Minibinder substitutions against a Brachybacterium polyketide cyclase / dehydrase and lipid transport protein

The binder covered a surface of this Brachybacterium polyketide cyclase / dehydrase and lipid transport protein formed by two helical stretches and their adjoining loops. One stretch presented leucines flanked by arginines, and the other a threonine and an isoleucine beside glycines. The binder was an 87-residue, three-helix miniprotein. All structures and binding changes described here were computed, and none was measured.

Target sequence, possibly a single domain: MRSRPASVVCVVRGGAQEARALVEEFFTSRGWTPRAQVDGTIAYEHGSRRRTILLGALAGRRFFLTAVTEVREGDHATEIHYRWGPGAGLALGGTIGRSRAERVHTQLAAELEAQLERSGHLLQVRRR

Starting binder: NEEEGETEEEREEVEEEFEKIFAKSYKASKKLFIRMMKEEGTLTEEALEEFVEMFKEAEEEALENYSASKLRQLVKDQKENVEALEQ

Modelled complex:
């Protein structure tokens, strides 16, 4: 119950290819690195896993963070699913790491929504 | 703000606890770092210097940027991290 993932779904006009490009540009322009997953989703990673393992909660601004994105094309619109999982803080990061991850991803989700709205792509936002 | 509420005595107490856990963290992480670098064949004097600098920077950042209450939480979190590393 305490470790539920948070997520946002942005419904955008256009097809999956354009949606993937918008997501990729959003994250990579902010220094996040894409990693394709076996299940077809794309994880975006930021920070250093090694530094986080070695430093633990001392990792500070370089705390390793991940987000998982998935683009699902529908009949009339495309869904961009953005979620950040229970592992965002790593066991070594503790309460500080989990709080930082929540703040970062909440802000990024809002920024993505705003960017999609400004560019005229955003049709709807759903939150869980 | 939390920062406005902290006293010099409160700060000094927390910093003392922080330095203790920082020393333990440094020691445990150094052992792990050396093991990792040896396994990769990448242990060099330069790598060790970067490791030391990384920890010095982390110490300075925590002392400079965290309120006493946040530093106390950092100490608590880091005690758990050190226990995990020592297993």
């Amino acid at each position: 119950m305490r470790s539920r993932p948070a997520s946002v779904v942005c419904v955008v006009r256009g097809g999956a290819q354009e949606a993937r490009a918008l997501v990729e540009e959003f994250f990579t322009s902010r220094g996040w690195t894409p990693r394709a997953q076996v299940d077809g989703t794309i994880a975006y990673e930021h920070g250093s896993r090694r530094r986080t393992i070695l430093l633990g909660a001392l990792a500070g601004r370089r705390f390793f963070l991940t987000a998982v994105t998935e683009v699902r094309e529908g009949d009339h619109a495309t869904e961009i699913h953005y979620r950040w999982g229970p592992g965002a803080g790593l066991a070594l990061g503790g309460t500080i790491g989990r709080s930082r991850a929540e703040r970062v991803h909440t802000q990024l989700a809002a920024e993505l929504e705003a960017q999609l709205e400004r560019s005229g792509h955003l049709l709807q936002v759903r939150r869980r | 703000n939390e920062e406005e509420g902290e006293t010099e005595e409160e700060r000094e107490e927390v910093e003392e606890e922080f330095e203790k856990i920082f020393a333990k963290s440094y020691k445990a992480s150094k052992k792990l770092f050396i093991r990792m670098m040896k396994e990769e064949g990448t242990l060099t004097e330069e790598a060790l210097e970067e490791f030391v600098e990384m920890f010095k920077e982390a110490e300075e950042e925590a002392l400079e940027n965290y309120s006493a209450s946040k530093l106390r939480q950092l100490v608590k979190d880091q005690k758990e991290n050190v226990e995990a590393l020592e297993q």

Each mutant was compared with the parent, meaning the best design up to that point. Substitutions always refer to the binder.

L74F replaced a helix 3 leucine that rested against target Ala57, Leu58 and Ile96. The mutant's predicted binding fell far below the parent's. No reliable bound arrangement emerged, so there were no new contacts to interpret. A rigid ring may have been too bulky for the space between the two target stretches.

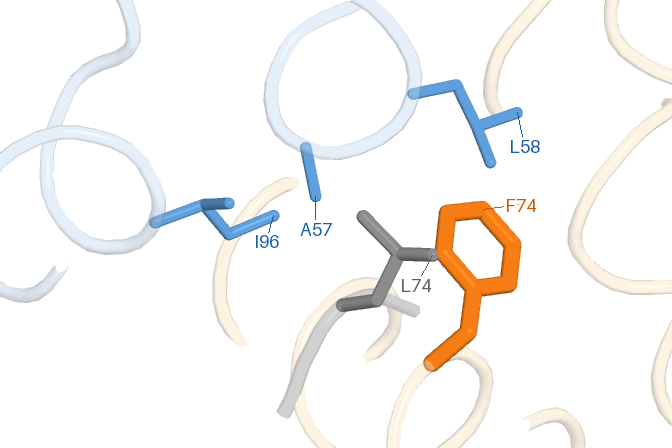
L74F beside target Ala57, Leu58 and Ile96, with the old side chain gray, the new one orange and target residues blue. Throughout, dashed lines are the polar contacts of just the one model drawn; some don't hold up in repeat predictions, and the text doesn't count them.

S29A/F33Y/Q78T changed two helix 1 residues lying on target Leu54, with Ser29 also hydrogen bonding to its backbone. Gln78 in helix 3 had touched target Leu58 and bonded to the backbone of Leu55 and Ala57. The model expected binding to rise, and this mutant became the parent. All three new side chains kept the leucine packing, while the hydrogen bonds disappeared. Those bonds were apparently dispensable, though no single substitution could be credited.

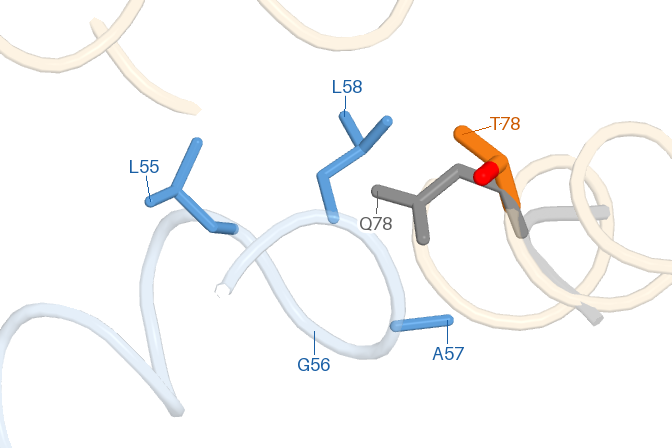
Q78T with target Leu55, Gly56, Ala57 and Leu58.

K70E/E80A altered helix 3, where Lys70 grazed target Ile96 and Glu80 had no lasting contact. The predicted affinity exceeded the parent's, and both substitutions were carried forward. Neither residue gained a contact, although binder Glu61 now reached target Gly60. Removing a lysine may have suited this arginine-rich surface, but the contacts did not explain the gain.

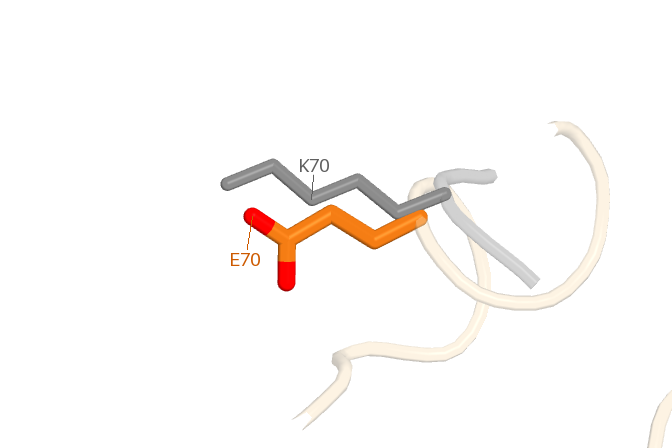
K70E, with no target residue near enough to be drawn.

M37D replaced a helix 1 methionine that only brushed target Arg50. In the model, this mutant performed far worse than the parent. Asp37 formed no salt bridge or other steady contact, and binder Leu74 lost its packing against target Ile96. The short, charged side chain may have disturbed the binder's own packing.

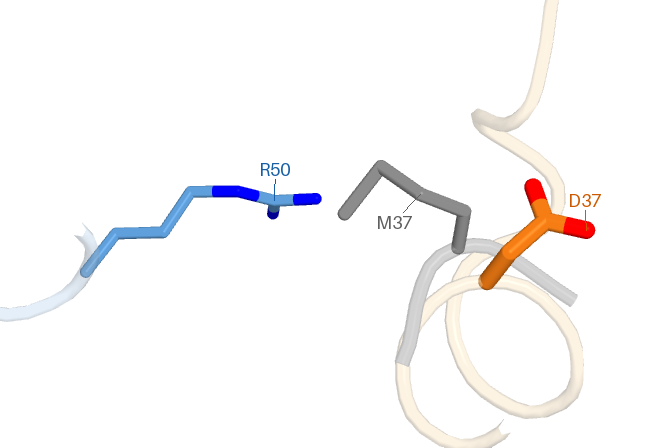
M37D near target Arg50.

F55M changed a helix 2 phenylalanine that lay against target Leu55. The mutant was predicted to outperform the parent and took its place. Met55 kept that contact and binder Tyr33 gained one with target Arg50, although some packing was lost elsewhere. A flexible hydrophobic chain possibly fitted around the leucine more easily than a ring.

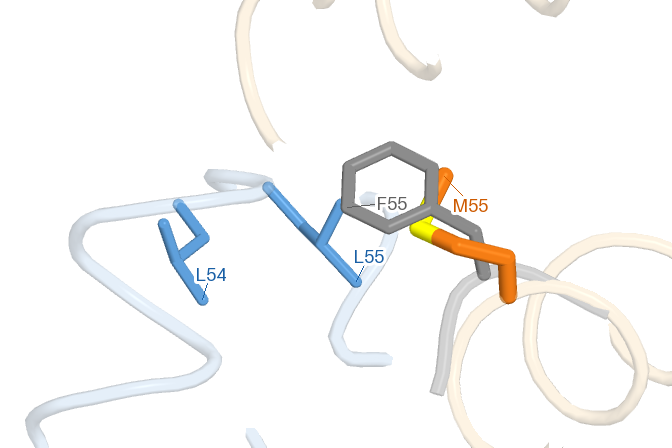
F55M with target Leu54 and Leu55.

A29V enlarged the alanine that sat on target Leu54. The model expected binding to fall. Val29 reached target Leu55 as well, but binder Tyr33 lost its contact with target Arg50. The branched side chain probably crowded a close approach, and valine also favors helices less than alanine does.

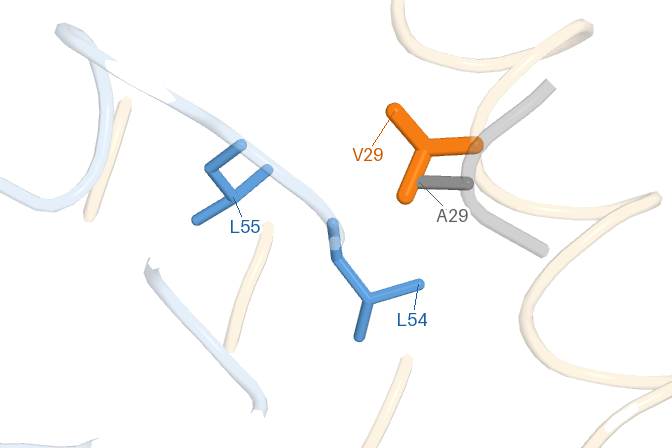
A29V with target Leu54 and Leu55.

Y33L/N81D replaced the tyrosine spanning target Arg50 and Leu54, and a helix 3 asparagine that skimmed target Ile53 through Gly56. The computed affinity trailed the parent's by a wide margin. Leu33 retained only the Leu54 contact, while Asp81 hydrogen bonded to the backbone of target Ala57 and Gly93. Binder Glu61 lost its salt bridge to target Arg100. Losing the ring or partly burying a charge could each have been responsible.

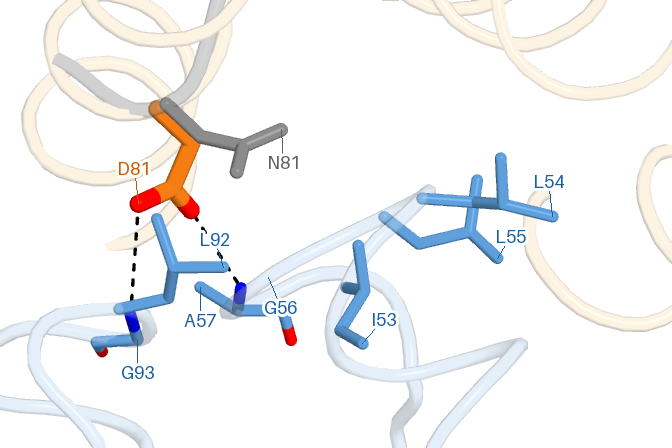
N81D with target Ile53 through Ala57, Leu92 and Gly93.

S25L/D77V changed a helix 1 serine at the fringe of target Leu55 and Leu58, and a helix 3 aspartate that hydrogen bonded to the backbone of target Thr95 and Ile96. This mutant was predicted to perform much worse than the parent. Both new side chains made only glancing contact, and binder Glu61 lost its hold on target Gly60 and Arg61. Valine cannot replace a carboxylate that accepts backbone hydrogen bonds, a likely cost, although S25L may also have contributed.

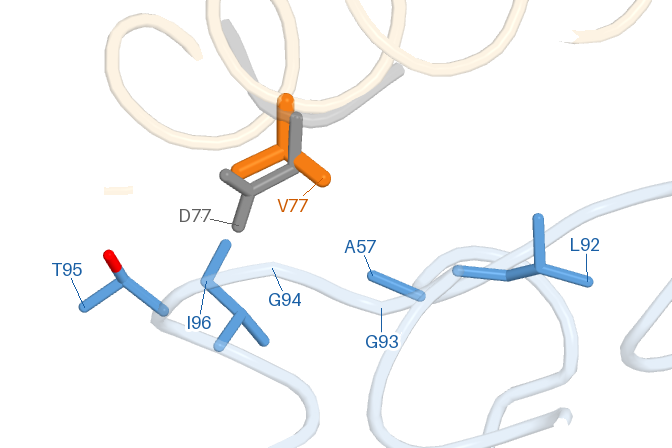
D77V with target Ala57 and Leu92 through Ile96.

Y33F/E61D/N81H altered the tyrosine on target Arg50 and Leu54, the loosely placed Asn81, and a helix 2 glutamate that engaged target Gly60, Arg61 and Arg100. Its modelled binding roughly paralleled that of the parent, which was retained. Phe33 touched only Leu54, and Asp61 formed a salt bridge with target Arg61 instead of Arg100. His81 bonded to the backbone of target Ile53, Leu54 and Gly56. Gains and losses may have cancelled.

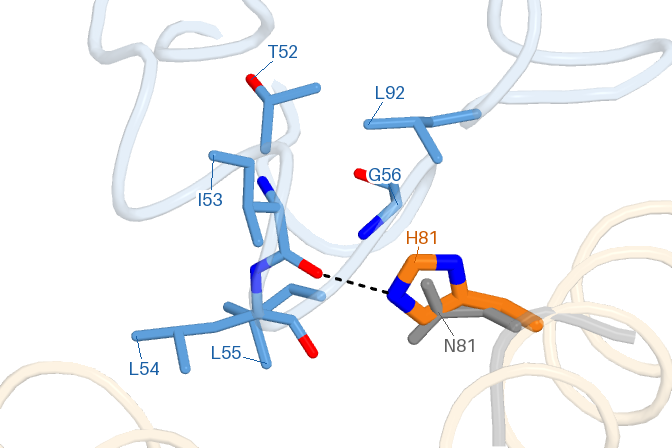
N81H with target Thr52 through Gly56 and Leu92.

Y66L/Q73M/N81Q replaced a loop tyrosine on target Ile96, a helix 3 glutamine on target Thr95 and Ile96, and again the peripheral Asn81. The model expected binding to drop sharply. Leu66 and Met73 both lost steady contact, and the salt bridge from binder Glu61 to target Arg100 disappeared. Gln81 bonded to the backbone of target Ile53, which apparently could not make up for uncovering Ile96.

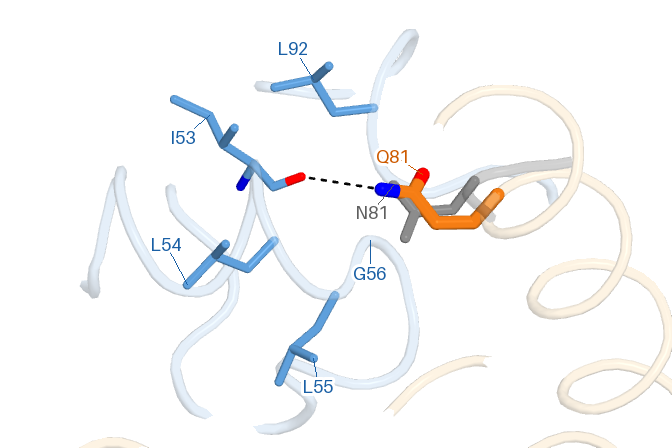
N81Q with target Ile53 through Gly56 and Leu92.

L85E changed a leucine near the binder's C-terminus that lightly touched target Ile53 and Leu54. The predicted affinity trailed the parent's. Glu85 made the same faint contacts, so the packing offered little explanation. A charge may have been unwelcome beside these hydrophobic side chains.

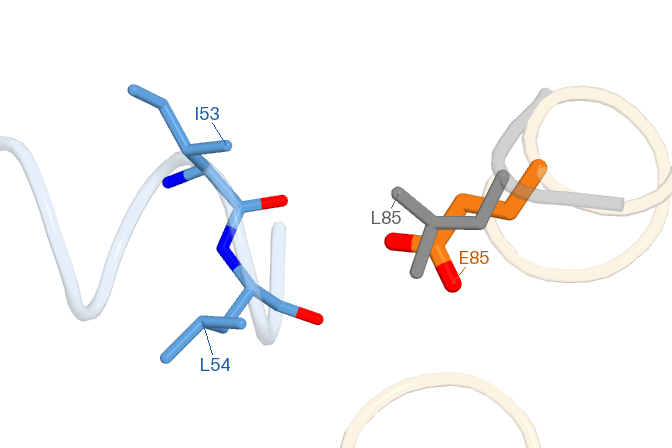
L85E near target Ile53 and Leu54.

L32M/E40R/D77E altered a leucine on target Leu54, a glutamate paired with target Arg50, and the aspartate bonded to the backbone of target Thr95 and Ile96. The mutant performed far worse than the parent in the model. Met32 and Glu77 preserved their predecessors' interactions, but Arg40 put a positive charge next to target Arg50. Repulsion was the likeliest cause, although E40R was not tested alone and binder Tyr66 also slipped off target Ile96.

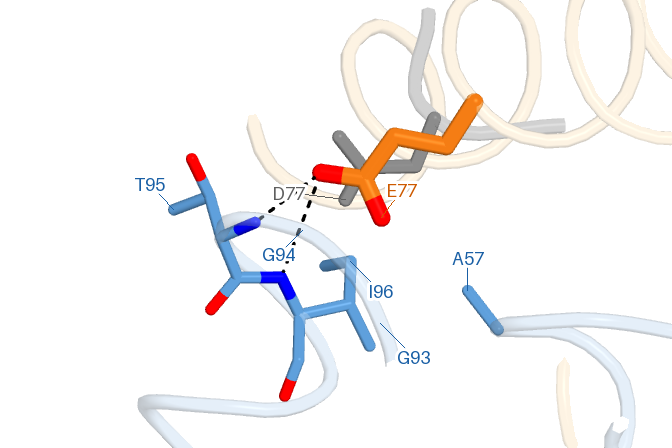
D77E with target Ala57 and Gly93 through Ile96.

F18L shrank a helix 1 residue that lay on target Leu58. The mutant's predicted binding approximately matched the parent's, and the substitution was not kept. Leu18 scarcely reached Leu58, and binder Phe22 lost contact with it too. Binder Leu74 and Thr78 may have covered that leucine well enough.

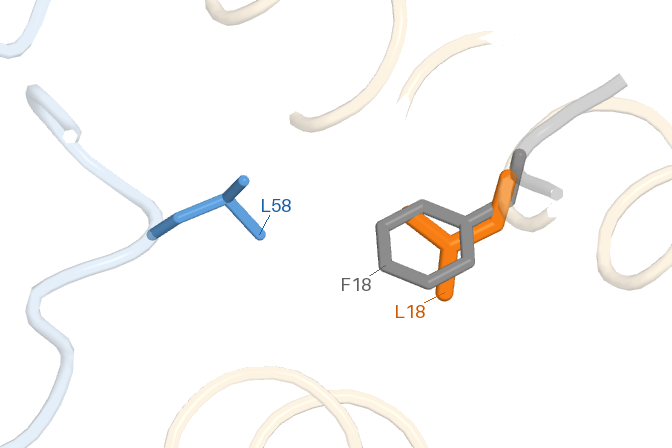
F18L beside target Leu58.

S25V replaced the serine at the margin of target Leu55 and Leu58. The model expected binding to fall. Val25 packed against Leu58, so contacts alone did not account for the loss. Together with the earlier mutant containing S25L, this suggested that added bulk was poorly accommodated here.

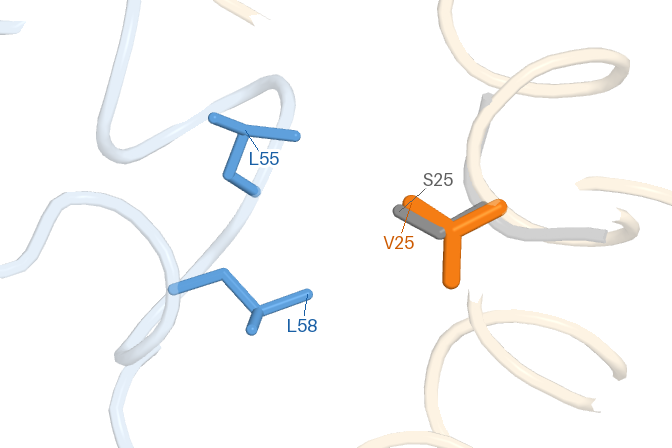
S25V with target Leu55 and Leu58.

M54L/Y66L changed a helix 2 methionine stretching across target Arg51, Leu54 and Leu55, along with the tyrosine on target Ile96. The computed affinity lay far below the parent's. The new leucine at binder position 54 only grazed its partners, and Leu66 had no stable contact. As in the other mutant containing Y66L, the salt bridge to target Arg100 vanished. That recurrence implicated the tyrosine, though loss of methionine's reach could also have mattered.

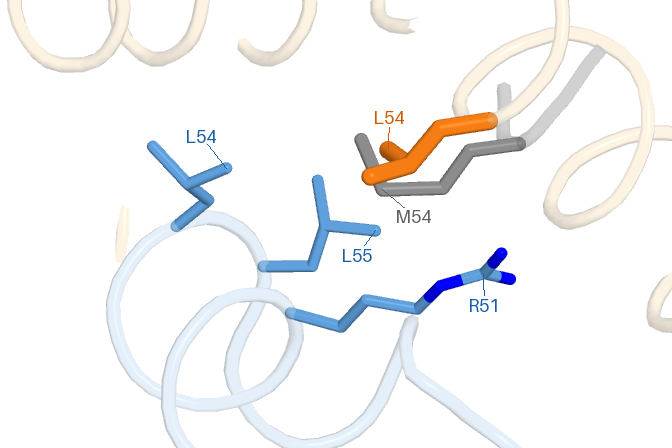
M54L with target Arg51, Leu54 and Leu55.

F18Y added a hydroxyl to the ring resting on target Leu58. This mutant was predicted to perform worse than the parent. Tyr18 kept the contact, but binder Tyr66 lost target Ile96. Since leucine was tolerated at this position, the hydroxyl's polarity or extra length was the likely problem.

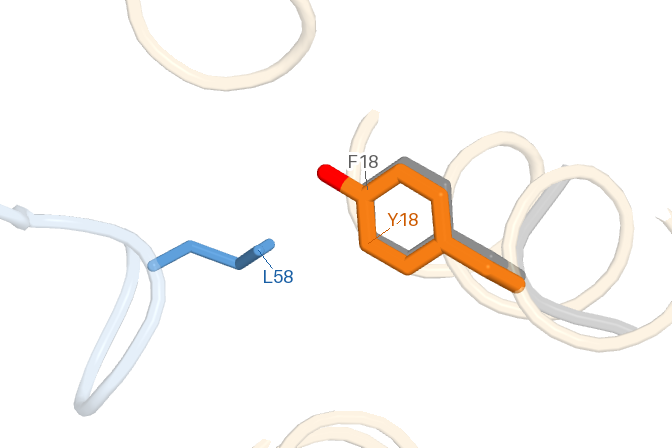
F18Y beside target Leu58.

M54Y replaced the methionine lying across target Arg51, Leu54 and Leu55. Modelled binding was about level with that of the parent, which stayed in place. Tyr54 kept the Arg51 and Leu54 contacts and traded target Leu55 for Arg50. The ring seemed long enough to cover a comparable surface.

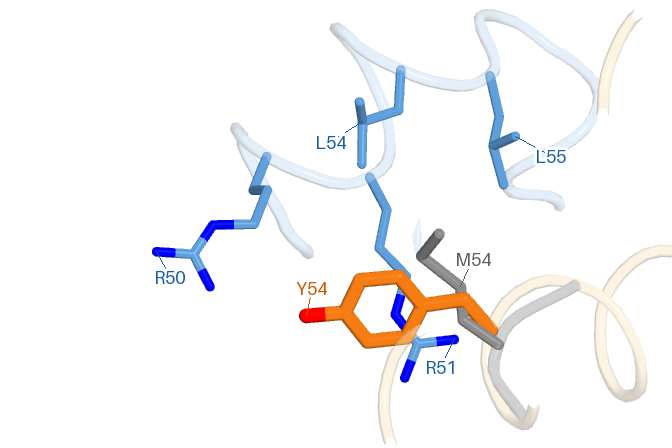
M54Y with target Arg50, Arg51, Leu54 and Leu55.

The best design overall carried S29A/F33Y/F55M/K70E/Q78T/E80A. It was predicted to bind far better than the starting design, with a confidently modelled interface.

Final binder: NEEEGETEEEREEVEEEFEKIFAKSYKAAKKLYIRMMKEEGTLTEEALEEFVEMMKEAEEEALENYSASELRQLVKDTKANVEALEQ

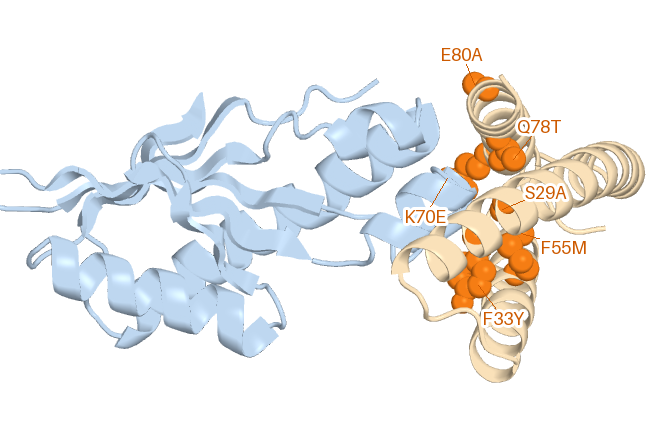
The final complex, with the target pale blue, the binder pale orange and side chains that differ from the start as orange spheres.

The predictions favored close, mostly hydrophobic cover over target Leu54, Leu55 and Leu58. On the binder, this meant a small residue at 29, a ring at 33, a long side chain at 54, methionine at 55, phenylalanine or leucine at 18, and leucine at 74. Mostly on the evidence of combined substitutions, they also favored Tyr66 and Gln73 over target Ile96, a carboxylate at binder 77 for the backbone of target Thr95 and Ile96, and acidic residues at binder 40 and 61 facing the target's arginines. Binder Glu57 added a salt bridge to target Arg51 but was never varied.

The changes disfavored on the binder were extra bulk at 25, 29 or 74, a hydroxyl on the ring at 18, an acid in place of Met37 or Leu85, and probably a positive charge facing target Arg50. Added contacts were a poor guide on their own, since no mutant that gained backbone hydrogen bonds at binder position 81 was predicted to bind better.